Target, DUF4265 domain-containing protein from Variovorax (possibly one domain of it): MALDMYLEVDGSEADWEVAKALLYELGMPRLDEHRPRTLWGALGNGEVFAEAQWAPLRSRNEIIAEGKHGCKFVVTCEFSFRINNSMYDEAVATIKTFLTRLTDRTCMQFVLSFQYEDVRAIRDRERGFEWFWNESR
Starting binder, a nanobody (VHH) of 117 residues: QVQLVESGGGLVQSGDSLRLSCTASGRISDLLIIGWYRQAPGKRRELVADIVLQTLLIYADSVKGRFTISRDNTKDTVYLQMNSLKPEDTAVYYCNALAPGGGGEYWGKGTQVTVSS

In silico complex, binder last:
């Protein structure tokens, strides 16, 4: 089973530019030749393989992630993080660093989930950033 | 590895202007983000302004219309022009940068800005 995390995010095109810069800081992603406004590549020392897409005009823009999160926003950007299982702790730390920096530099709201099934982090404008990964909740 | 040195802080009166400078030890054109944060006593450090991917300028809502970030690539220096200063702008102002390719985040030591009423 692949260890895929999904991050569903709101925000503007300006917020997308910040998110891109954060991925470039954490790794060496490249623009996809065939899909517009899509980046993909390894982060850190290869502990995470990320793919990110800015797609504000998608036909489905509601949060897909199941479970109790209470978040409601229009999804304009989506990230996937495939975890290198041999570097699991490093991958978790890298993803947390990314979300912390998003929180510091933008007002983007987000839901992070394991395969859309198990919510591991959230941010909304009322509650702020909450991290549940490596906890029973 | 990038070193960031701020200057230009001081004590001013409400309504005054002040210009901060941040000089980098390397080329600022190689940085992904360079900008300014501030921290008032007892508060969290907050974003003031960023230059993102060389061209996009971002400002905190509290400073829009009053502060302007700019840069001089030939001097590897970023500026924060602060107009119409208010007592609420009193803080230590920090230069901040993100370097590419796992290059990390860098902070200056900060410069104090104090705005008296």
């Amino acid at each position: 089973m692949a260890l895929d995390m999904y991050l569903e995010v709101d925000g503007s095109e300006a917020d997308w530019e910040v998110a891109k810069a954060l991925l470039y800081e954490l790794g060496m992603p490249r623009l996809d030749e065939h899909r517009p406004r899509t980046l993909w590549g390894a982060l850190g020392n290869g502990e995470v393989f990320a793919e990110a897409q800015w797609a504000p005009l998608r036909s489905r823009n509601e949060i897909i992630a199941e479970g109790k999160h209470g978040c409601k926003f229009v999804v304009t950007c989506e990230f996937s993080f495939r975890i290198n299982n041999s570097m699991y702790d490093e991958a978790v730390a890298t993803i947390k660093t990314f979300l912390t920096r998003l929180t510091d530099r933008t007002c983007m709201q987000f839901v992070l989930s394991f395969q859309y099934e198990d919510v591991r982090a959230i941010r909304d404008r009322e509650r702020g950033f909450e991290w549940f990964w490596n906890e029973s909740r | 590895q990038v070193q960031l040195v701020e200057s230009g802080g001081g004590l001013v009166q409400s309504g005054d202007s002040l210009r901060l400078s941040c000089t980098a030890s390397g080329r600022i054109s190689d940085l992904l983000i360079i900008g300014w944060y501030r921290q008032a006593p007892g508060k969290r450090r907050e974003l003031v302004a960023d230059i993102v991917l060389q061209t996009l300028l971002i400002y905190a809502d509290s400073v829009k219309g009053r502060f302007t970030i700019s840069r001089d690539n030939t001097k590897d220096t970023v500026y924060l022009q602060m107009n119409s200063l208010k007592p609420e702008d009193t803080a230590v102002y920090y230069c901040n940068a993100l370097a590419p390719g796992g290059g990390g985040e860098y902070w200056g030591k900060g410069t104090q800005v104090t705005v008296s009423s």

Every structure and every binding outcome on this page was computed; nothing was measured. Residues are numbered sequentially along each chain, not by an antibody scheme.

The starting binder was modelled against a helical face of the target. Leu32 and Ile33 in its CDR1 packed there, Leu32 on target Tyr24 and Glu25, Ile33 on target Ala21 and Arg105. In CDR2, Asp50 formed a salt bridge with target Arg105, while Val52, Leu53 and Leu56 lay along target residues 14 to 21. In CDR3, Leu98 packed on target Glu25 and Arg105, Glu105 formed a second salt bridge with Arg105, and the glycine-rich stretch made backbone hydrogen bonds to Tyr24 and Glu25. The site is therefore mixed: small nonpolar patches sit among strong charges.

Each candidate below was built on the parent, meaning the best design up to that point.

### Candidate 1: Ala99 and Gly102

The candidate with valine in place of Ala99 and lysine in place of Gly102, both in CDR3, was predicted to be a stronger binder than the parent, and it became the new parent. Residue 99 grazed target Glu25 before and after. Residue 102 kept its backbone-to-backbone hydrogen bond with Glu25, and the new lysine also packed on target Gly44 and hydrogen-bonded to Asn45. Those added contacts may account for the gain, since glycine has no side chain to offer, but the two edits were not tested apart.

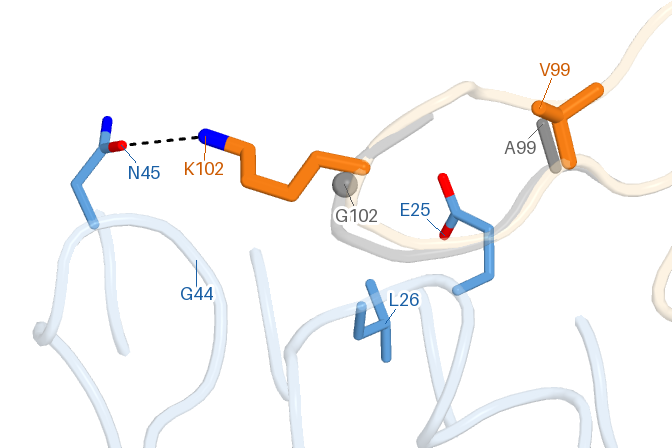
Lysine in place of binder Gly102 and valine in place of Ala99, with the old side chains in gray, the new ones in orange, and target Glu25, Leu26, Gly44 and Asn45 in blue. Throughout, dashed lines are the polar contacts of just the one model drawn; the description keeps to bonds found in a majority of the models.

### Candidate 2: Ile33 and Gly103

Of the parent and the candidate with phenylalanine in place of Ile33 (CDR1) and arginine in place of Gly103 (CDR3), the better predicted binder was the parent, by a wide margin, so it was kept. In the parent, Ile33 packed on target Ala21 and Arg105, and Gly103 only brushed Glu25. The model did not settle on a reliable position for the candidate, so its contacts are unknown and the cause stays open.

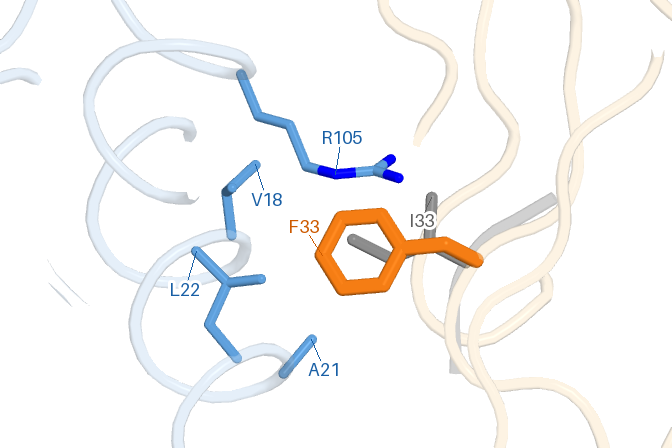
Phenylalanine in place of binder Ile33, near target Val18, Ala21, Leu22 and Arg105.

### Candidate 3: Ile33 and Pro100

With phenylalanine in place of Ile33 and arginine in place of Pro100 (CDR3), affinity probably sank far below the parent's, and the parent stayed. Pro100 had made only slight contact with target Tyr24 and Glu25. An arginine there could in principle have met Glu25's negative charge, but no dependable pose showed it doing so. The contacts do not say which edit did the harm.

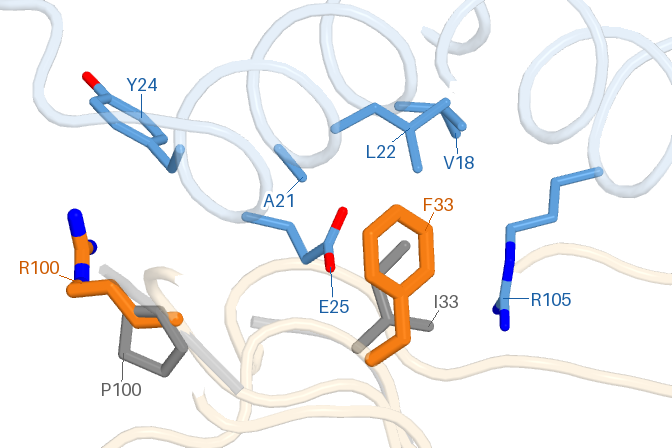
Phenylalanine in place of binder Ile33 and arginine in place of Pro100, near target Val18, Ala21, Leu22, Tyr24, Glu25 and Arg105.

### Candidate 4: Leu32 and Leu98

According to the structural model, valine in place of Leu32 (CDR1) together with phenylalanine in place of Leu98 (CDR3) greatly decreased binding to the target, and the parent was unchanged. Leu32 had packed on target Ala21, Tyr24 and Glu25, and Leu98 on Glu25. Both edits kept a nonpolar side chain but altered its size, one smaller and one larger, which may have upset the fit. The candidate's own placement was too uncertain to check this.

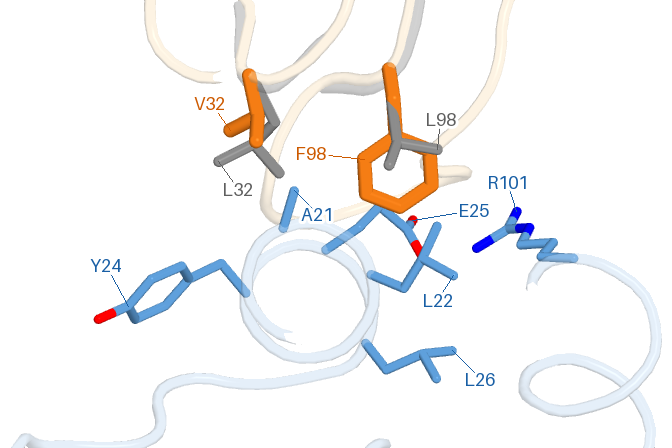
Phenylalanine in place of binder Leu98 and valine in place of Leu32, laid onto the earlier pose near target Ala21, Leu22, Tyr24, Glu25, Leu26 and Arg101.

### Candidate 5: Leu32, Ile33 and Gly103

The candidate with asparagine in place of Leu32, phenylalanine in place of Ile33 and arginine in place of Gly103 was predicted to be a stronger binder than the parent, and it took over as parent. Asn32 hydrogen-bonded to target Glu25. Phe33 packed on Ala21, Leu22, Glu25 and Arg105, a wider reach than isoleucine had. Arg103 formed a salt bridge with Glu47, packed on Ala93, Thr94 and Thr97, and hydrogen-bonded to Thr94, while its backbone hydrogen-bonded to Arg101.

The binder also shifted on the target: Tyr37 and Leu47 gained contact with Asp104, and Val52 lost its packing on Glu17 and Val18. Candidate 2 had carried the same edits at 33 and 103 on the same parent, but with Leu32. The difference therefore lies in Asn32, probably because a polar side chain suits the place beside Glu25 better in this setting.

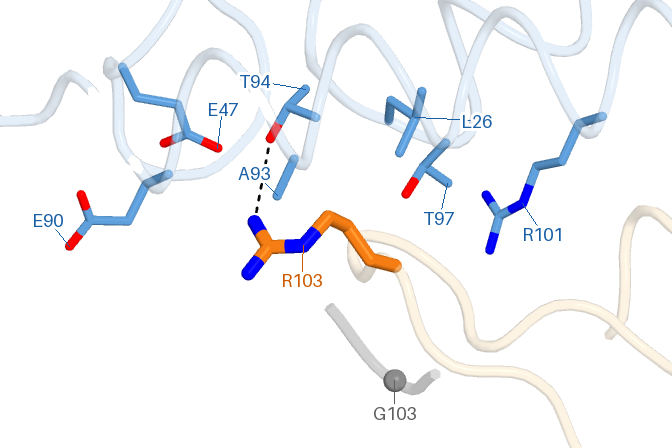
Arginine in place of binder Gly103, with the old binder laid onto the new pose, near target Leu26, Glu47, Glu90, Ala93, Thr94, Thr97 and Arg101.

### Candidate 6: Ile58, Asn96 and Leu98

Of the parent and the candidate with tyrosine in place of Ile58 (CDR2), tyrosine in place of Asn96 (CDR3) and glutamate in place of Leu98, the better predicted binder was clearly the parent, which was retained. Ile58 had packed on target Val18 and Arg105, Leu98 on Glu25 and Arg101, and Asn96 had lightly touched Arg105. Glutamate at 98 would bring a negative charge close to Glu25, a plausible source of trouble, though three edits were made together and no firm pose emerged.

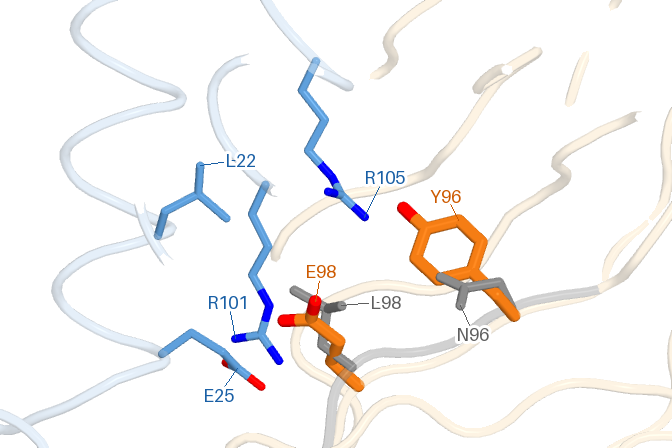
Glutamate in place of binder Leu98 and tyrosine in place of Asn96, laid onto the earlier pose near target Leu22, Glu25, Arg101 and Arg105.

### Candidate 7: Asn32 and Asp50

With histidine in place of Asn32 and serine in place of Asp50 (CDR2), affinity probably fell far below the parent's, and the parent stood. Here the new contacts could be read. His32 packed on target Arg105 instead of hydrogen-bonding to Glu25, Ser50 held no lasting contact, and the binder sat differently. Serine carries no charge, so the salt bridge from Asp50 to Arg105 was gone, which is a likely part of the loss.

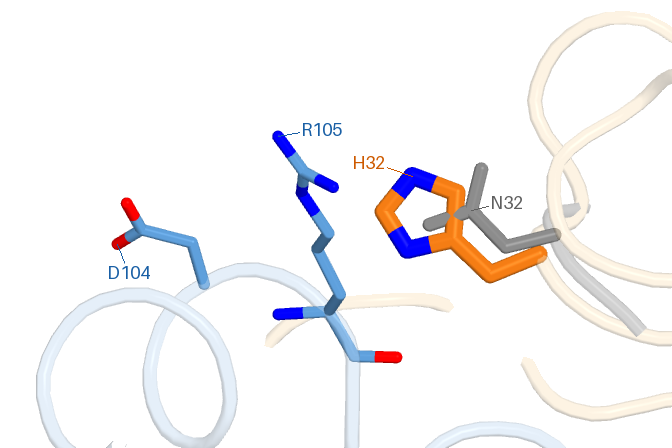
Histidine in place of binder Asn32, with the old binder laid onto the new pose, near target Asp104 and Arg105.

### Candidate 8: Asn32 and Leu53

According to the structural model, tryptophan in place of Asn32 together with phenylalanine in place of Leu53 (CDR2) sharply decreased binding to the target, so the parent carried on. Asn32 had hydrogen-bonded to target Glu25, and Leu53 had packed on Ala21. Both replacements are bulky aromatics and may have been too large for their places, but the new pose was not trustworthy enough to confirm it.

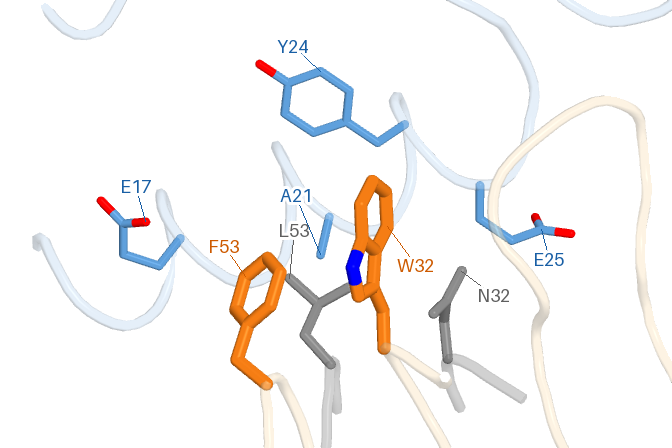
Tryptophan in place of binder Asn32 and phenylalanine in place of Leu53, near target Glu17, Ala21, Tyr24 and Glu25.

### Candidate 9: Leu98 and Arg103

The candidate with tryptophan in place of Leu98 and leucine in place of Arg103 was predicted to be a much weaker binder than the parent, which remained in place. Leucine has no charge and could not replace the salt bridge from Arg103 to target Glu47, nor the side chain's hydrogen bond to Thr94. That probably contributed, but the larger side chain at 98 was changed alongside it, and the model gave no clear new position for either.

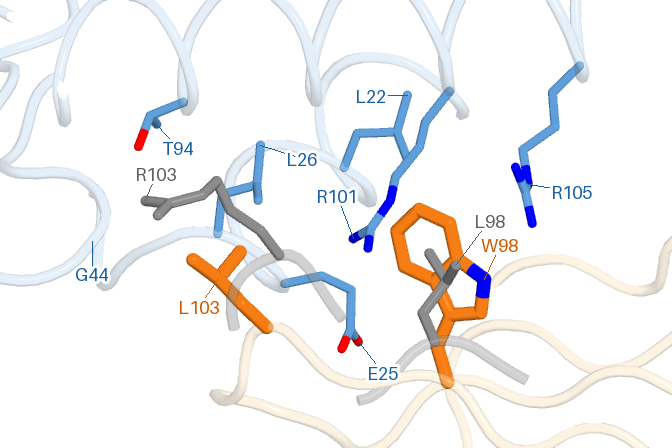
Leucine in place of binder Arg103 and tryptophan in place of Leu98, near target Leu22, Glu25, Leu26, Gly44, Thr94, Arg101 and Arg105.

### Candidate 10: Leu56 and Asn96

Of the parent and the candidate with phenylalanine in place of Leu56 (CDR2) and arginine in place of Asn96, the better predicted binder was the parent, by a large margin, and it was kept. Both original residues had made only light contact, Leu56 with target Val18 and Asn96 with Arg105. An arginine at 96 would put positive charge near positive charge, which may have hurt, though the edits were not separated.

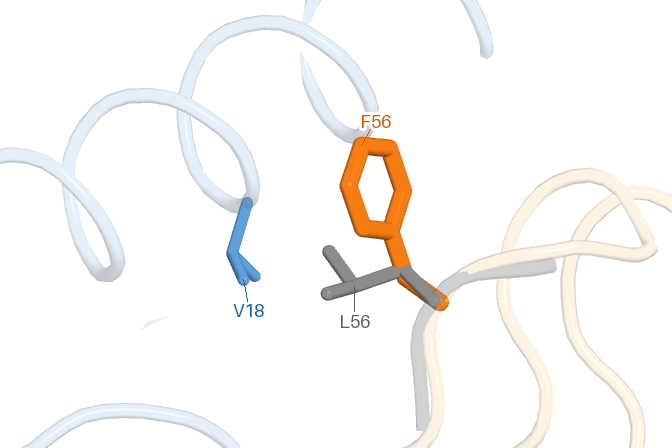
Phenylalanine in place of binder Leu56, laid onto the earlier pose near target Val18.

### Candidate 11: Asn32, Val52 and Leu53

With tyrosine in place of Asn32, arginine in place of Val52 (CDR2) and asparagine in place of Leu53, affinity probably dropped far below the parent's, and the parent held. Val52 had just touched target Ala21, and Leu53 had packed on it. Polar or charged side chains are poor partners for a small nonpolar alanine, which may explain part of the drop. With three edits and no reliable pose, the share of each is unknown.

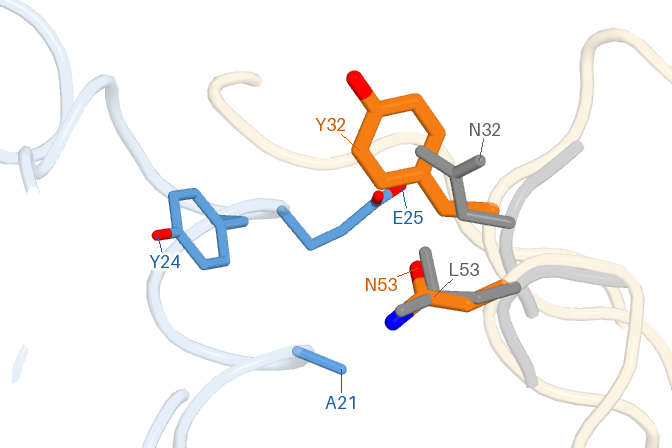
Tyrosine in place of binder Asn32 and asparagine in place of Leu53, laid onto the earlier pose near target Ala21, Tyr24 and Glu25.

### Candidate 12: Phe33, Ile58 and Glu105

According to the structural model, aspartate in place of Phe33, leucine in place of Ile58 and aspartate in place of Glu105 (CDR3) together greatly decreased binding to the target, and the parent did not change. Phe33 had packed on target Ala21, Leu22, Glu25 and Arg105, and Glu105 had formed a salt bridge with Arg101. Aspartate at 33 would swap a broad aromatic surface for a small charged one, the most drastic change in chemistry of the three, but its effect was not isolated.

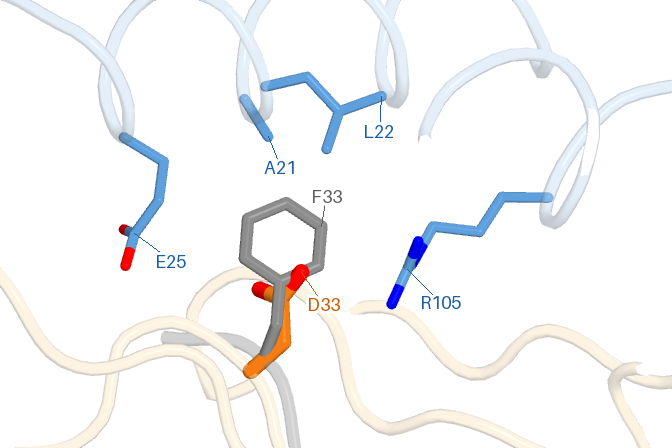
Aspartate in place of binder Phe33, laid onto the earlier pose near target Ala21, Leu22, Glu25 and Arg105.

### Candidate 13: Gly104 and Glu105

The candidate with aspartate in place of Gly104 (CDR3) and aspartate in place of Glu105 was predicted to be a stronger binder than the parent, and it became the parent. The listed contacts hardly moved: the backbone of residue 104 still hydrogen-bonded to target Arg101, and residue 105 still formed a salt bridge with it. They do not explain the gain. One possibility is that the extra negative charge at 104 suits the nearby arginine.

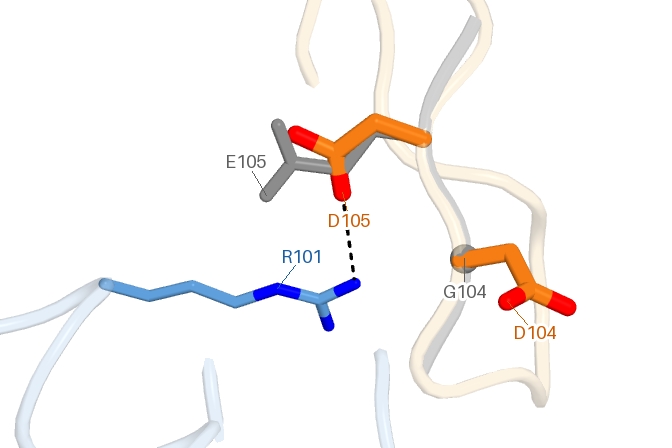
Aspartate in place of binder Gly104 and aspartate in place of Glu105, near target Arg101.

### Candidate 14: Leu98 and Arg103

Of the parent and the candidate with glycine in place of Leu98 and tyrosine in place of Arg103, the better predicted binder was the parent, by far, and it was retained. Glycine has no side chain with which to replace Leu98's packing on target Glu25 and Arg101, and tyrosine lacks the positive charge that paired Arg103 with Glu47. Either loss could matter; the model offered no firm pose to weigh them.

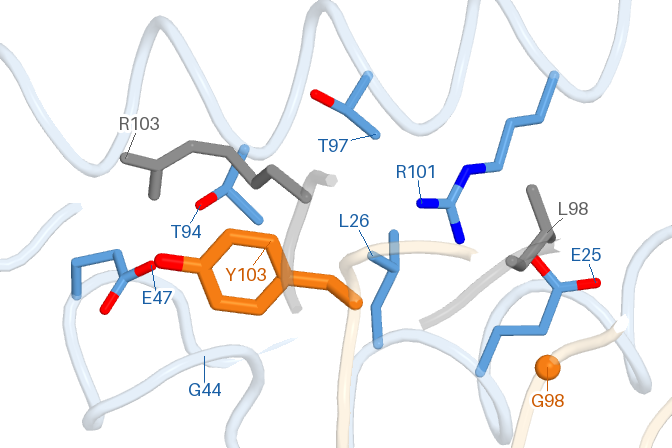
Tyrosine in place of binder Arg103 and glycine in place of Leu98, near target Glu25, Leu26, Gly44, Glu47, Thr94, Thr97 and Arg101.

### Candidate 15: Val99 and Asp105

With leucine in place of Val99 and proline in place of Asp105, affinity probably sank far below the parent's, and the parent was left as it was. Leu99 grazed target Glu25 just as Val99 had. Pro105 held no steady contact, and the backbone hydrogen bond from Asp104 to Arg101 disappeared too. Proline cannot form a salt bridge, so the loss of both links to Arg101 is the likelier reason.

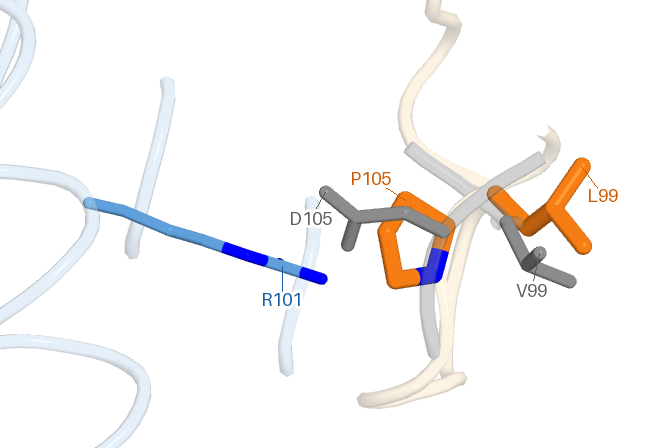
Leucine in place of binder Val99 and proline in place of Asp105, near target Arg101.

### The final design

The best design overall was candidate 13, predicted to bind far better than the starting binder, with a confidently modelled interface.

Final binder: QVQLVESGGGLVQSGDSLRLSCTASGRISDLNFIGWYRQAPGKRRELVADIVLQTLLIYADSVKGRFTISRDNTKDTVYLQMNSLKPEDTAVYYCNALVPGKRDDYWGKGTQVTVSS

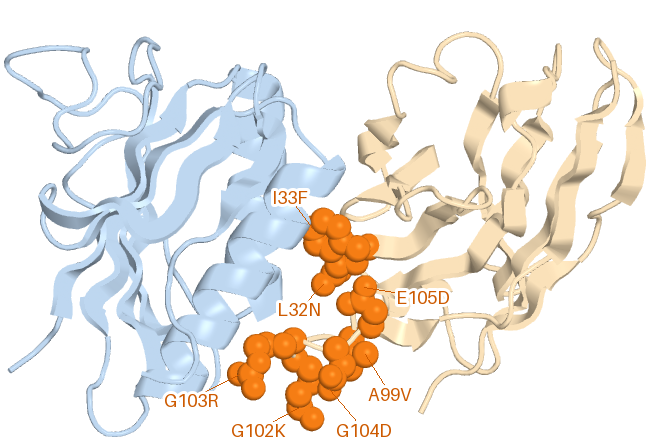
The whole final complex, with the target in pale blue, the binder in pale orange, and the side chains that differ from the start as orange spheres.

### What this target wants from a binder

The predictions favored a binder that matches the target's charges and fills the small nonpolar patches between them. Acidic side chains belonged opposite the target's arginines: Asp50 on Arg105, and residue 105 on Arg101, where glutamate and aspartate both served. A long, positively charged side chain suited position 103, where arginine reached Glu47 and Thr94; leucine and tyrosine there appeared only in failed pairs.

Position 32 favored asparagine beside target Glu25. Its advantage over leucine, with Phe33 and Arg103 present, is the one cleanly isolated lesson. Phe33 gave broad packing, but only in that company; with Leu32 it appeared in two failed candidates.

Leucine at 98 and 53 and isoleucine at 58 were the nonpolar contacts worth keeping. Every replacement tried at these positions fared far worse, though always alongside other edits. The same doubt covers what to avoid: large aromatics at 32, added positive charge at 96 near Arg105, and the loss of an acid at 50 or 105.